Researcher: The target is a DUF503 domain-containing protein from Chloroflexota: MYVSGVTIRFSIKWSKSLKDKRSFTNSFKKKLQSKFNISISEIDDIDSIKFAHFGIVTTASSYKIISNRINKIYEYLNKSYLEAEMIKLEKFDLS

The starting binder is a nanobody, numbered sequentially along its chain: DVQLVESGGGLVQPGGSLRLSCAASESTVEDYNMAWYRQGPGEQRELVAVIFFFDFIRYADSVKGRFTISRDNAKNMVYLLMSNLRPEDTAVYYCNRGSNGPWGQGTQVTVSS

Backbone model:
């Protein structure tokens, strides 16, 4: 069993309330879950209205499958955001 | 590299409406954050509206409630519907999928009585 993931941290400096943040974070989670076979949760910055920090995890039976999926997720996130909003984007491997 | 071409600008009276269009050379509007910026005479370029790849939409406070950003993924187009236009909305409007350019020529919007 292979287990790998991606962490991403956003700066949402324009957010003025938890409602603003939840609108952003719910839309982000929904889109990624619809596009990829993953589990995603906010893993830090829970009480912050200005930051969101997600952990994304997936599993596979072969290294080739999980490596390709993680690379596709990473490249999708890396090309799909405005530079001012992303602070951190990292891959990790637990296998 | 993708090419973005803005159109639909023009001269309009206060209270009028315009729809700006942004045509992309490749099928990329679905998977990118797409944004409209504007630059008035002697001013810095400012963000007007953004539609994120995950469909979250943000507007500048000055245009909220009057402008609507949208996209048509099938046509590879992004739109900005501007309603209740004011003289202070006069600017060159730019479409971009990132804040760091390169910038096209934009489309001029002039609001004058």
């Amino acid at each position: 069993m292979y287990v790998s993931g991606v962490t991403i941290r956003f700066s949402i400096k324009w957010s003025k309330s938890l409602k603003d943040k939840r609108s952003f974070t719910n839309s982000f989670k929904k889109k990624l879950q619809s596009k990829f076979n993953i589990s995603i949760s906010e893993i830090d910055d829970i009480d912050s209205i200005k930051f969101a920090h997600f952990g994304i995890v997936t599993t596979a039976s072969s290294y080739k499958i999980i490596s390709n999926r993680i690379n596709k997720i990473y490249e999708y996130l890396n090309k799909s955001y405005l530079e001012a909003e992303m602070i951190k984007l990292e891959k990790f491997d637990l296998s | 590299d993708v090419q973005l071409v803005e159109s639909g600008g023009g001269l309009v009276q206060p209270g009028g409406s315009l729809r700006l269009s942004c045509a992309a050379s490749e099928s990329t509007v679905e998977d990118y954050n797409m944004a409209w910026y504007r630059q008035g005479p002697g001013e810095q370029r400012e963000l007007v509206a953004v539609i994120f790849f995950f469909d979250f939409i943000r507007y500048a406070d000055s245009v909220k409630g009057r402008f609507t950003i949208s996209r048509d993924n099938a046509k590879n187009m992004v739109y900005l519907l501007m309603s209740n236009l004011r003289p202070e909305d006069t600017a060159v409007y730019y479409c971009n999928r990132g804040s760091n350019g390169p910038w096209g020529q934009g489309t001029q919007v002039t609001v004058s009585s």

Where does it sit?

Modeller: Its CDR2 phenylalanines cover target W14 and a helical surface around F24, F28, K31 and Y76, while CDR1 meets target K35 and the K79–L82 loop. Nothing here has been made or measured; all structures and outcomes are predictions.

Researcher: True or false: D31F+F54G+S99A binds less tightly than the starting design.

Modeller: True, far less tightly by prediction, with no reliable pose. Binder D31 had a salt bridge to target K35, F54 covered target F24, S27, F28 and K31, and S99 only grazed target L82. Losing a charge and a ring could both matter.

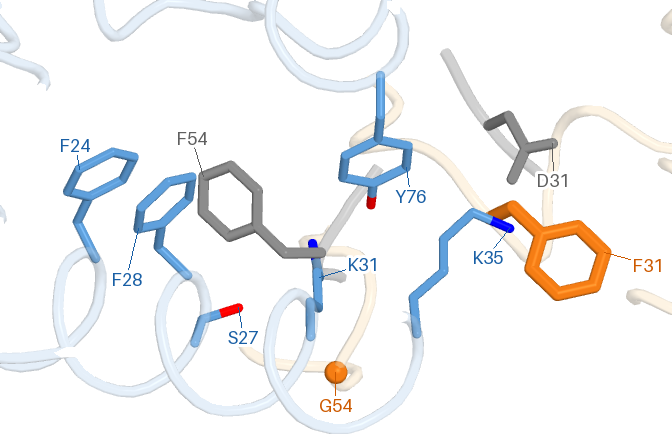
D31F and F54G near target F24, F28, K31 and K35, with old side chains gray, new ones orange and target residues blue. Throughout, dashed lines are the polar contacts of just the one model drawn; the description keeps to bonds found in a majority of the models.

Researcher: Does D31I+F54Q bind less or more avidly?

Modeller: Much less avidly, the prediction says, and its placement is uncertain. Isoleucine cannot pair with target K35, and polar glutamine probably suits the target's phenylalanines poorly.

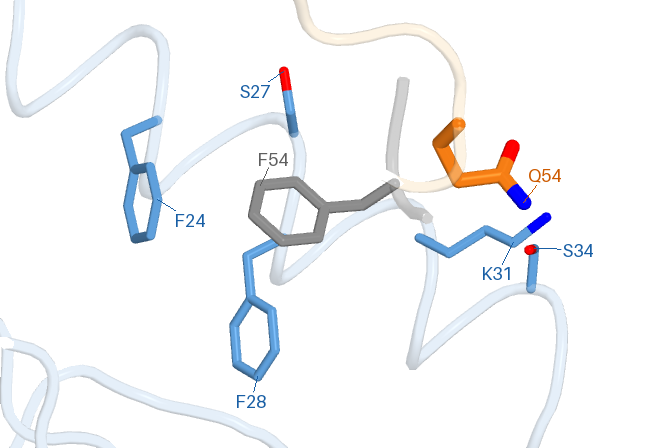
F54Q laid onto the earlier pose, near target F24, F28 and K31.

Researcher: Is F56I+R58L likely to strengthen binding?

Modeller: No, it probably weakens it greatly, leaving no dependable pose. Both CDR2 residues lay against target W14, with F56 also reaching target S23 and F24. Shortening both may uncover the tryptophan.

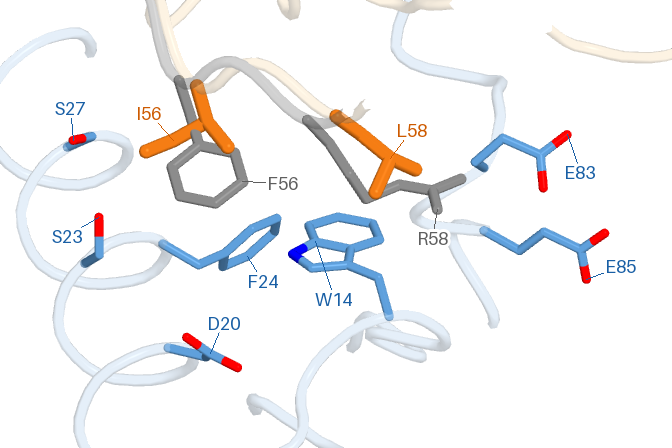
F56I and R58L near target W14, S23 and F24.

Researcher: N33L+F56T: good idea or bad idea?

Modeller: Bad idea; predicted binding drops sharply and the pose is unresolved. Binder N33 hydrogen-bonded to the target's S80 backbone, which leucine's side chain cannot do. Threonine also offers target W14 less nonpolar surface.

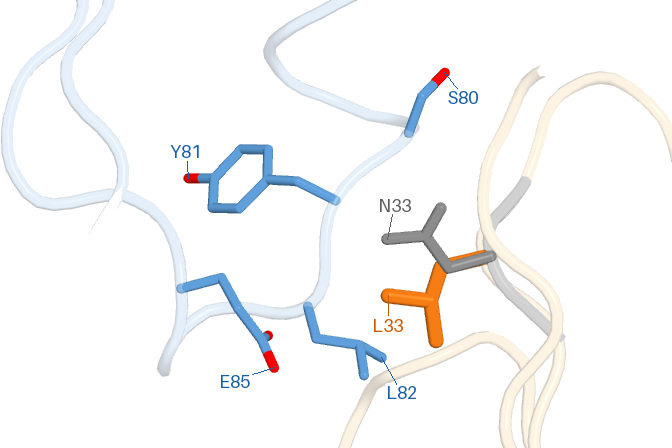
N33L laid onto the earlier pose, near target S80, Y81 and L82.

Researcher: Does F52L+F53W+N100G impair binding?

Modeller: No, it improves predicted binding and becomes the incumbent. W53 keeps the old contacts with target F28, K31, L32 and Y76, and trades S80 for K79 and Y81. Binder position 52 shifts from target F24 and E85 to L82, while position 100 has no lasting contact either way. Binder R58 gains a salt bridge to target E83. The larger indole may fill its pocket better, though it is not tried alone.

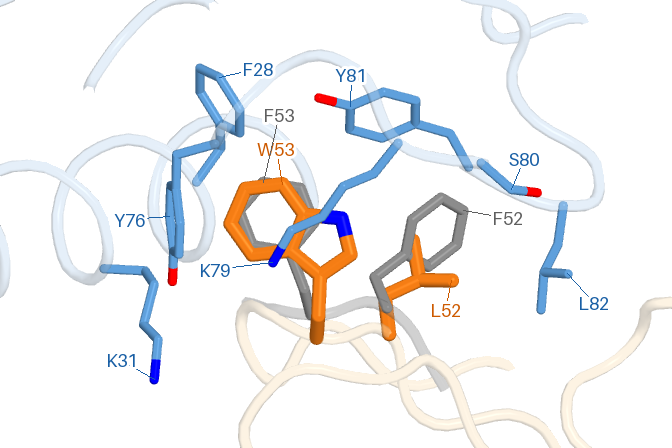
F53W and F52L near target F28, Y76, Y81 and L82.

Researcher: True or false: R97M+G98S binds less tightly than the incumbent.

Modeller: False; it is predicted to bind more tightly and is carried forward. Both CDR3 positions only brushed target L82; now S98 rests against target S80 and M97 makes no persistent contact. Binder W53 gains a hydrogen bond to target Y81, and D55 a salt bridge to target K31, although N33 and L52 leave target L82. The benefit may be partly indirect.

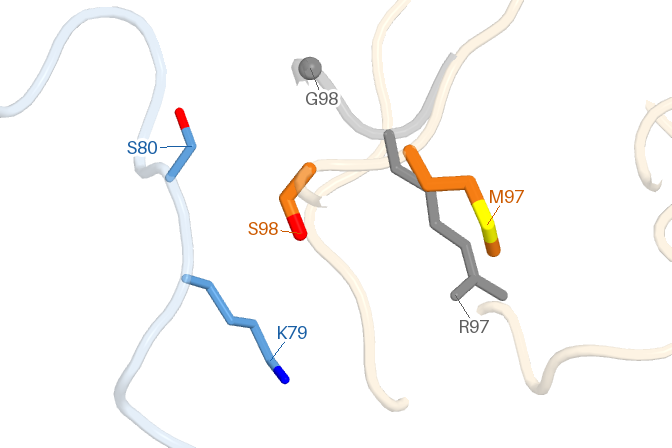
G98S and R97M near target K79 and S80, with the old binder laid onto the new pose.

Researcher: Is A35L+F54Y a less or more avid binder?

Modeller: Far less avid in the model, without a credible pose. Binder A35 lay at the edge of target L82, and F54 among target F24, F28 and Y81. Leucine's bulk or tyrosine's hydroxyl may be hard to accommodate.

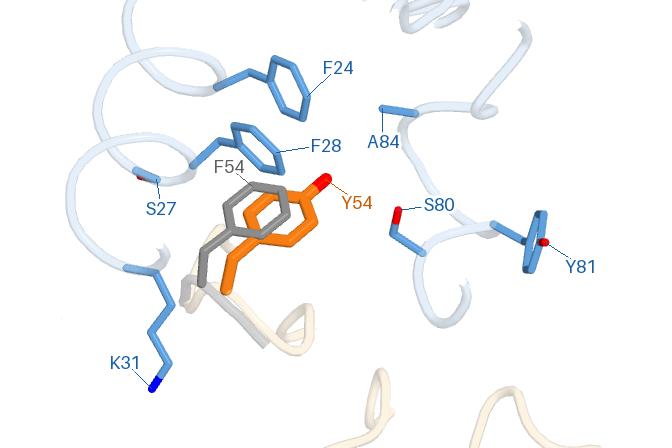
F54Y near target F24, F28 and Y81.

Researcher: Is E30L+V50Q likely to strengthen binding?

Modeller: No, a large loss is expected, and no clear pose emerges. Leucine gives up binder E30's salt bridges to target K31 and K35, while glutamine puts a polar group where V50 touched target L82.

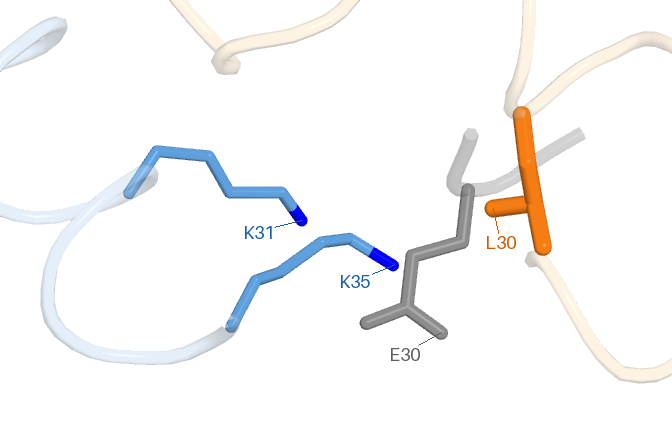
E30L near target K31 and K35.

Researcher: E30D+D31F: good or bad for binding?

Modeller: Bad; predicted affinity falls. The salt bridges from these positions to target K31 and K35 vanish. D30 instead makes a backbone hydrogen bond with target Y76, and F31 lies against target Y76 and K79, with a backbone hydrogen bond to the latter. These apparently do not repay the lost charge pairing.

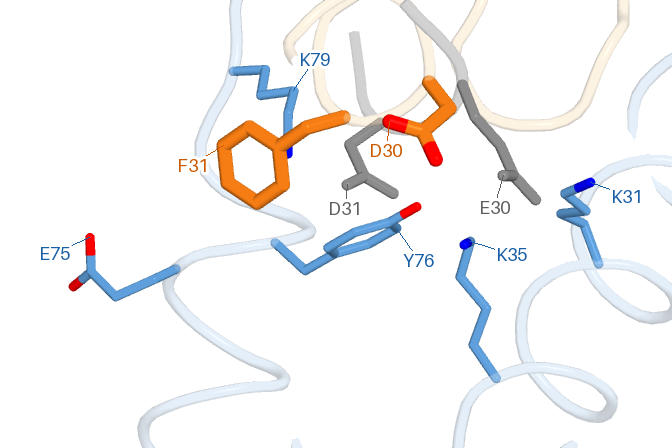
D31F and E30D near target K31, K35, Y76 and K79.

Researcher: Does Y32S+F54L impair binding?

Modeller: Yes, severely by prediction, and the pose becomes unreliable. Binder Y32 only skimmed target K79, so suspicion falls on F54, whose flat ring leucine cannot reproduce. Y32 could still matter for loop shape.

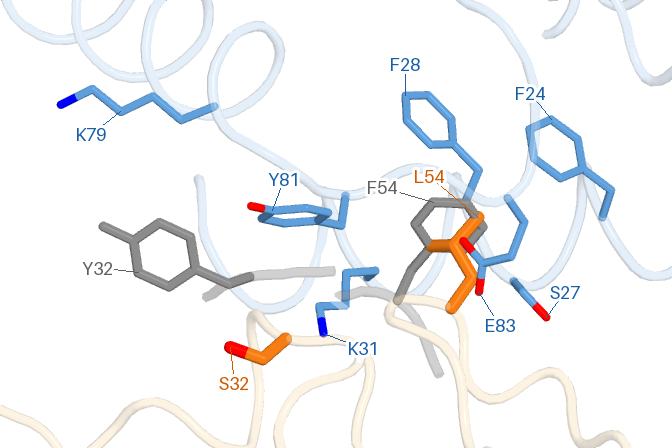
F54L and Y32S near target F24, F28 and K79.

Researcher: True or false: L52F+S98R binds less tightly than the incumbent.

Modeller: True, as modelled. Binder position 52 moves from target Y81 to F24 and L82, and position 98 from target S80 to L82. Binder W53 also loses its packing on target Y81, and E30 its bridge to target K31, suggesting a less favorable seating.

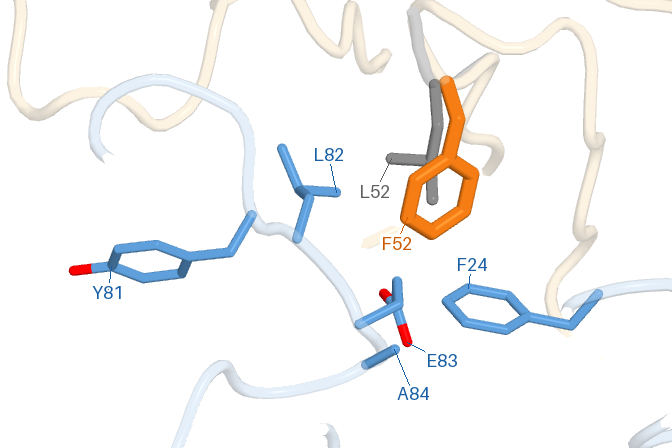
L52F near target F24, Y81 and L82.

Researcher: Less avid or more with N33Q+F54L?

Modeller: Much less, it is predicted, with no settled pose. Glutamine keeps binder N33's amide but may overshoot the target's S80 backbone, and the F54 ring again leaves its aromatic neighbors.

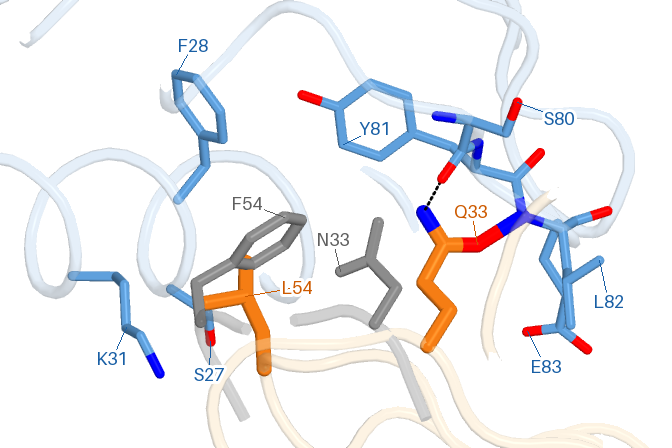
F54L and N33Q near target F28, S80 and Y81.

Researcher: Is R58M+S98V likely to strengthen binding?

Modeller: No, it probably weakens it a great deal; the model cannot place it reliably. Methionine might cover target W14 as arginine did, but cannot form its salt bridge to target E83. Valine replaces a small polar side chain beside target S80 with a branched, nonpolar one.

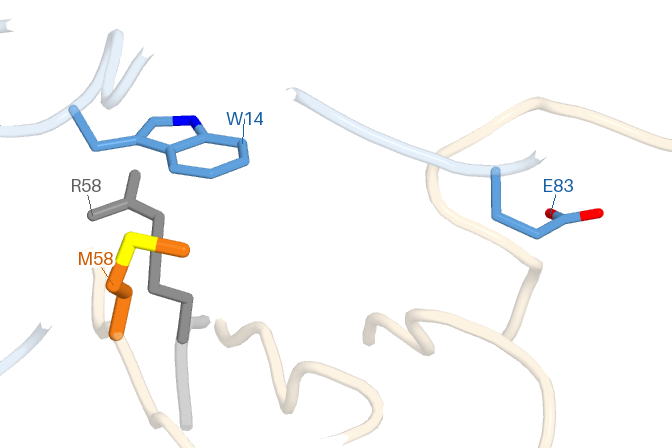
R58M near target W14 and E83.

Researcher: L52Y+F56V: good idea or bad?

Modeller: Good idea; predicted affinity rises, making this the incumbent. Y52 still leans on target Y81 and adds a hydrogen bond to its backbone, a plausible source of the gain. V56 keeps target W14 but releases S23 and F24. Framework L47 moves from target E83 to L82, and binder R58 loses its E83 bridge, so that bridge and the F56 ring both seem dispensable here.

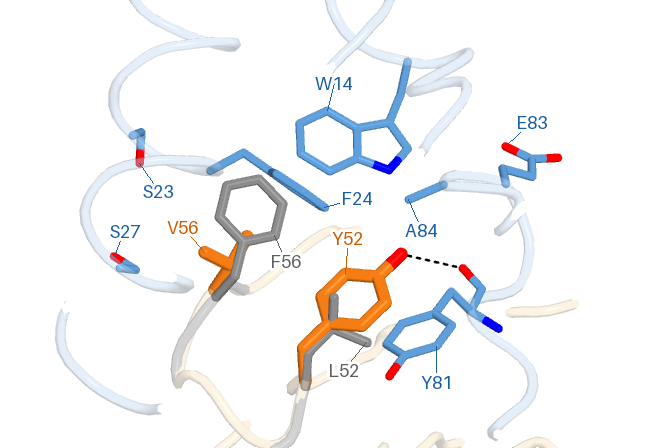
F56V and L52Y near target W14, F24 and Y81.

Researcher: Does E30Y+Y52E impair binding?

Modeller: Yes, heavily in the prediction, leaving the pose in doubt. Binder position 30 loses the charge that paired with target K31 and K35, while position 52 swaps the ring and hydroxyl that engaged target Y81 for a carboxylate.

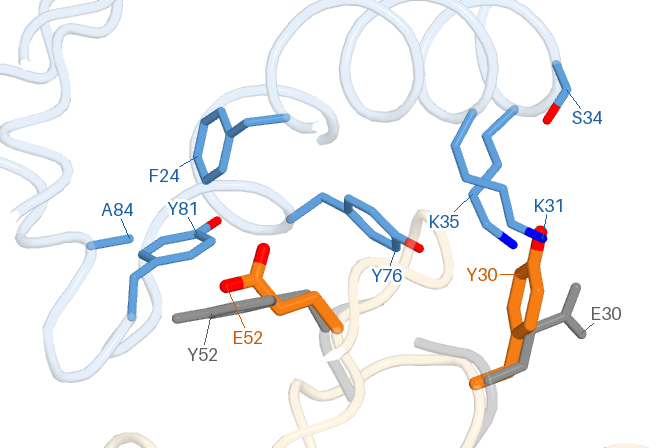
E30Y and Y52E laid onto the earlier pose, near target K31, K35 and Y81.

Researcher: True or false: W53L+R58I binds less tightly than the incumbent.

Modeller: True; predicted binding is far weaker, with no trustworthy pose. Leucine can neither span W53's pocket, from target F28 to Y81, nor hydrogen-bond to Y81 as it did. Isoleucine may also cover target W14 less well than arginine.

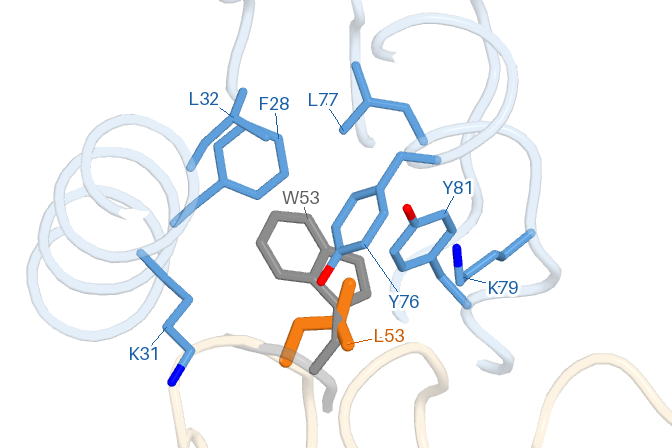
W53L laid onto the earlier pose, near target F28, L32, Y76 and Y81.

Researcher: Does A35Y+V56L bind less or more avidly?

Modeller: Less avidly, by prediction. Binder Y35 presses on target L82, which alanine scarcely reached, and L56 adds target S23 and F24 to W14. Yet binder V50 loses target L82, Y52 its hydrogen bond to target Y81, and E30 its bridge to target K31. The added bulk may displace better contacts.

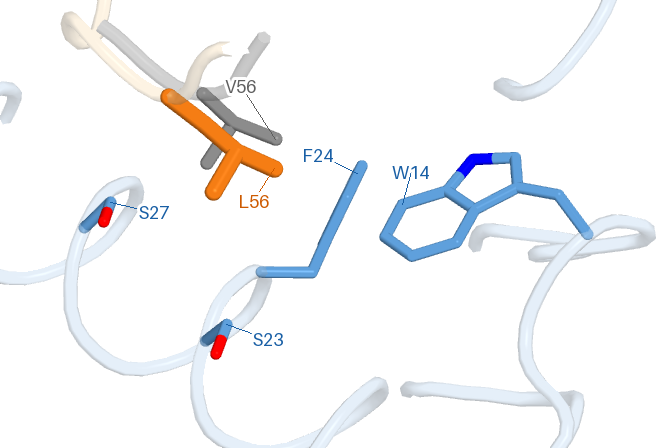
V56L near target W14, S23 and F24.

Researcher: Which design is best overall?

Modeller: The one carrying F52Y+F53W+F56V+R97M+G98S+N100G relative to the start. Its modelled interface is confident and its predicted binding far better: DVQLVESGGGLVQPGGSLRLSCAASESTVEDYNMAWYRQGPGEQRELVAVIYWFDVIRYADSVKGRFTISRDNAKNMVYLLMSNLRPEDTAVYYCNMSSGGPWGQGTQVTVSS

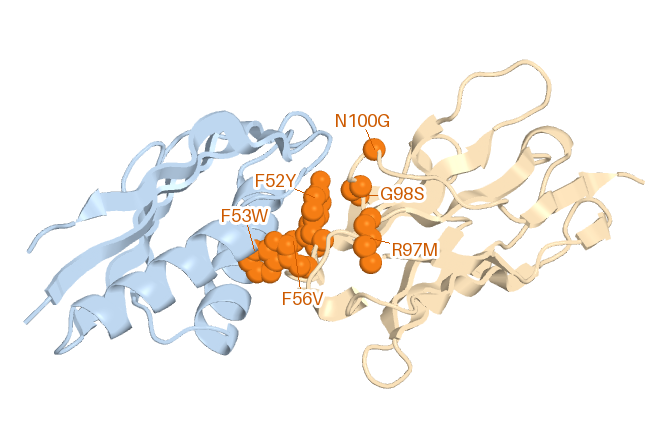
The final complex, target pale blue and binder pale orange, with side chains that differ from the start as orange spheres.

Researcher: What does this target want from a binder?

Modeller: The predictions favor an aromatic CDR2 core: W53 between target F28, L32, Y76 and Y81, F54 against target F24 and F28, and Y52 hydrogen-bonding to the target's Y81 backbone. Around it, they favor acidic E30, D31 and D55 facing target K31 and K35, N33 and a small S98 at target S80, nonpolar L47 and V50 on target L82, and V56 with R58 on target W14.

They disfavor replacing F54, N33 or R58, shrinking W53, removing the CDR1 acids, or enlarging positions 35 and 98. Every variant combines mutations, so each single-position preference remains an inference.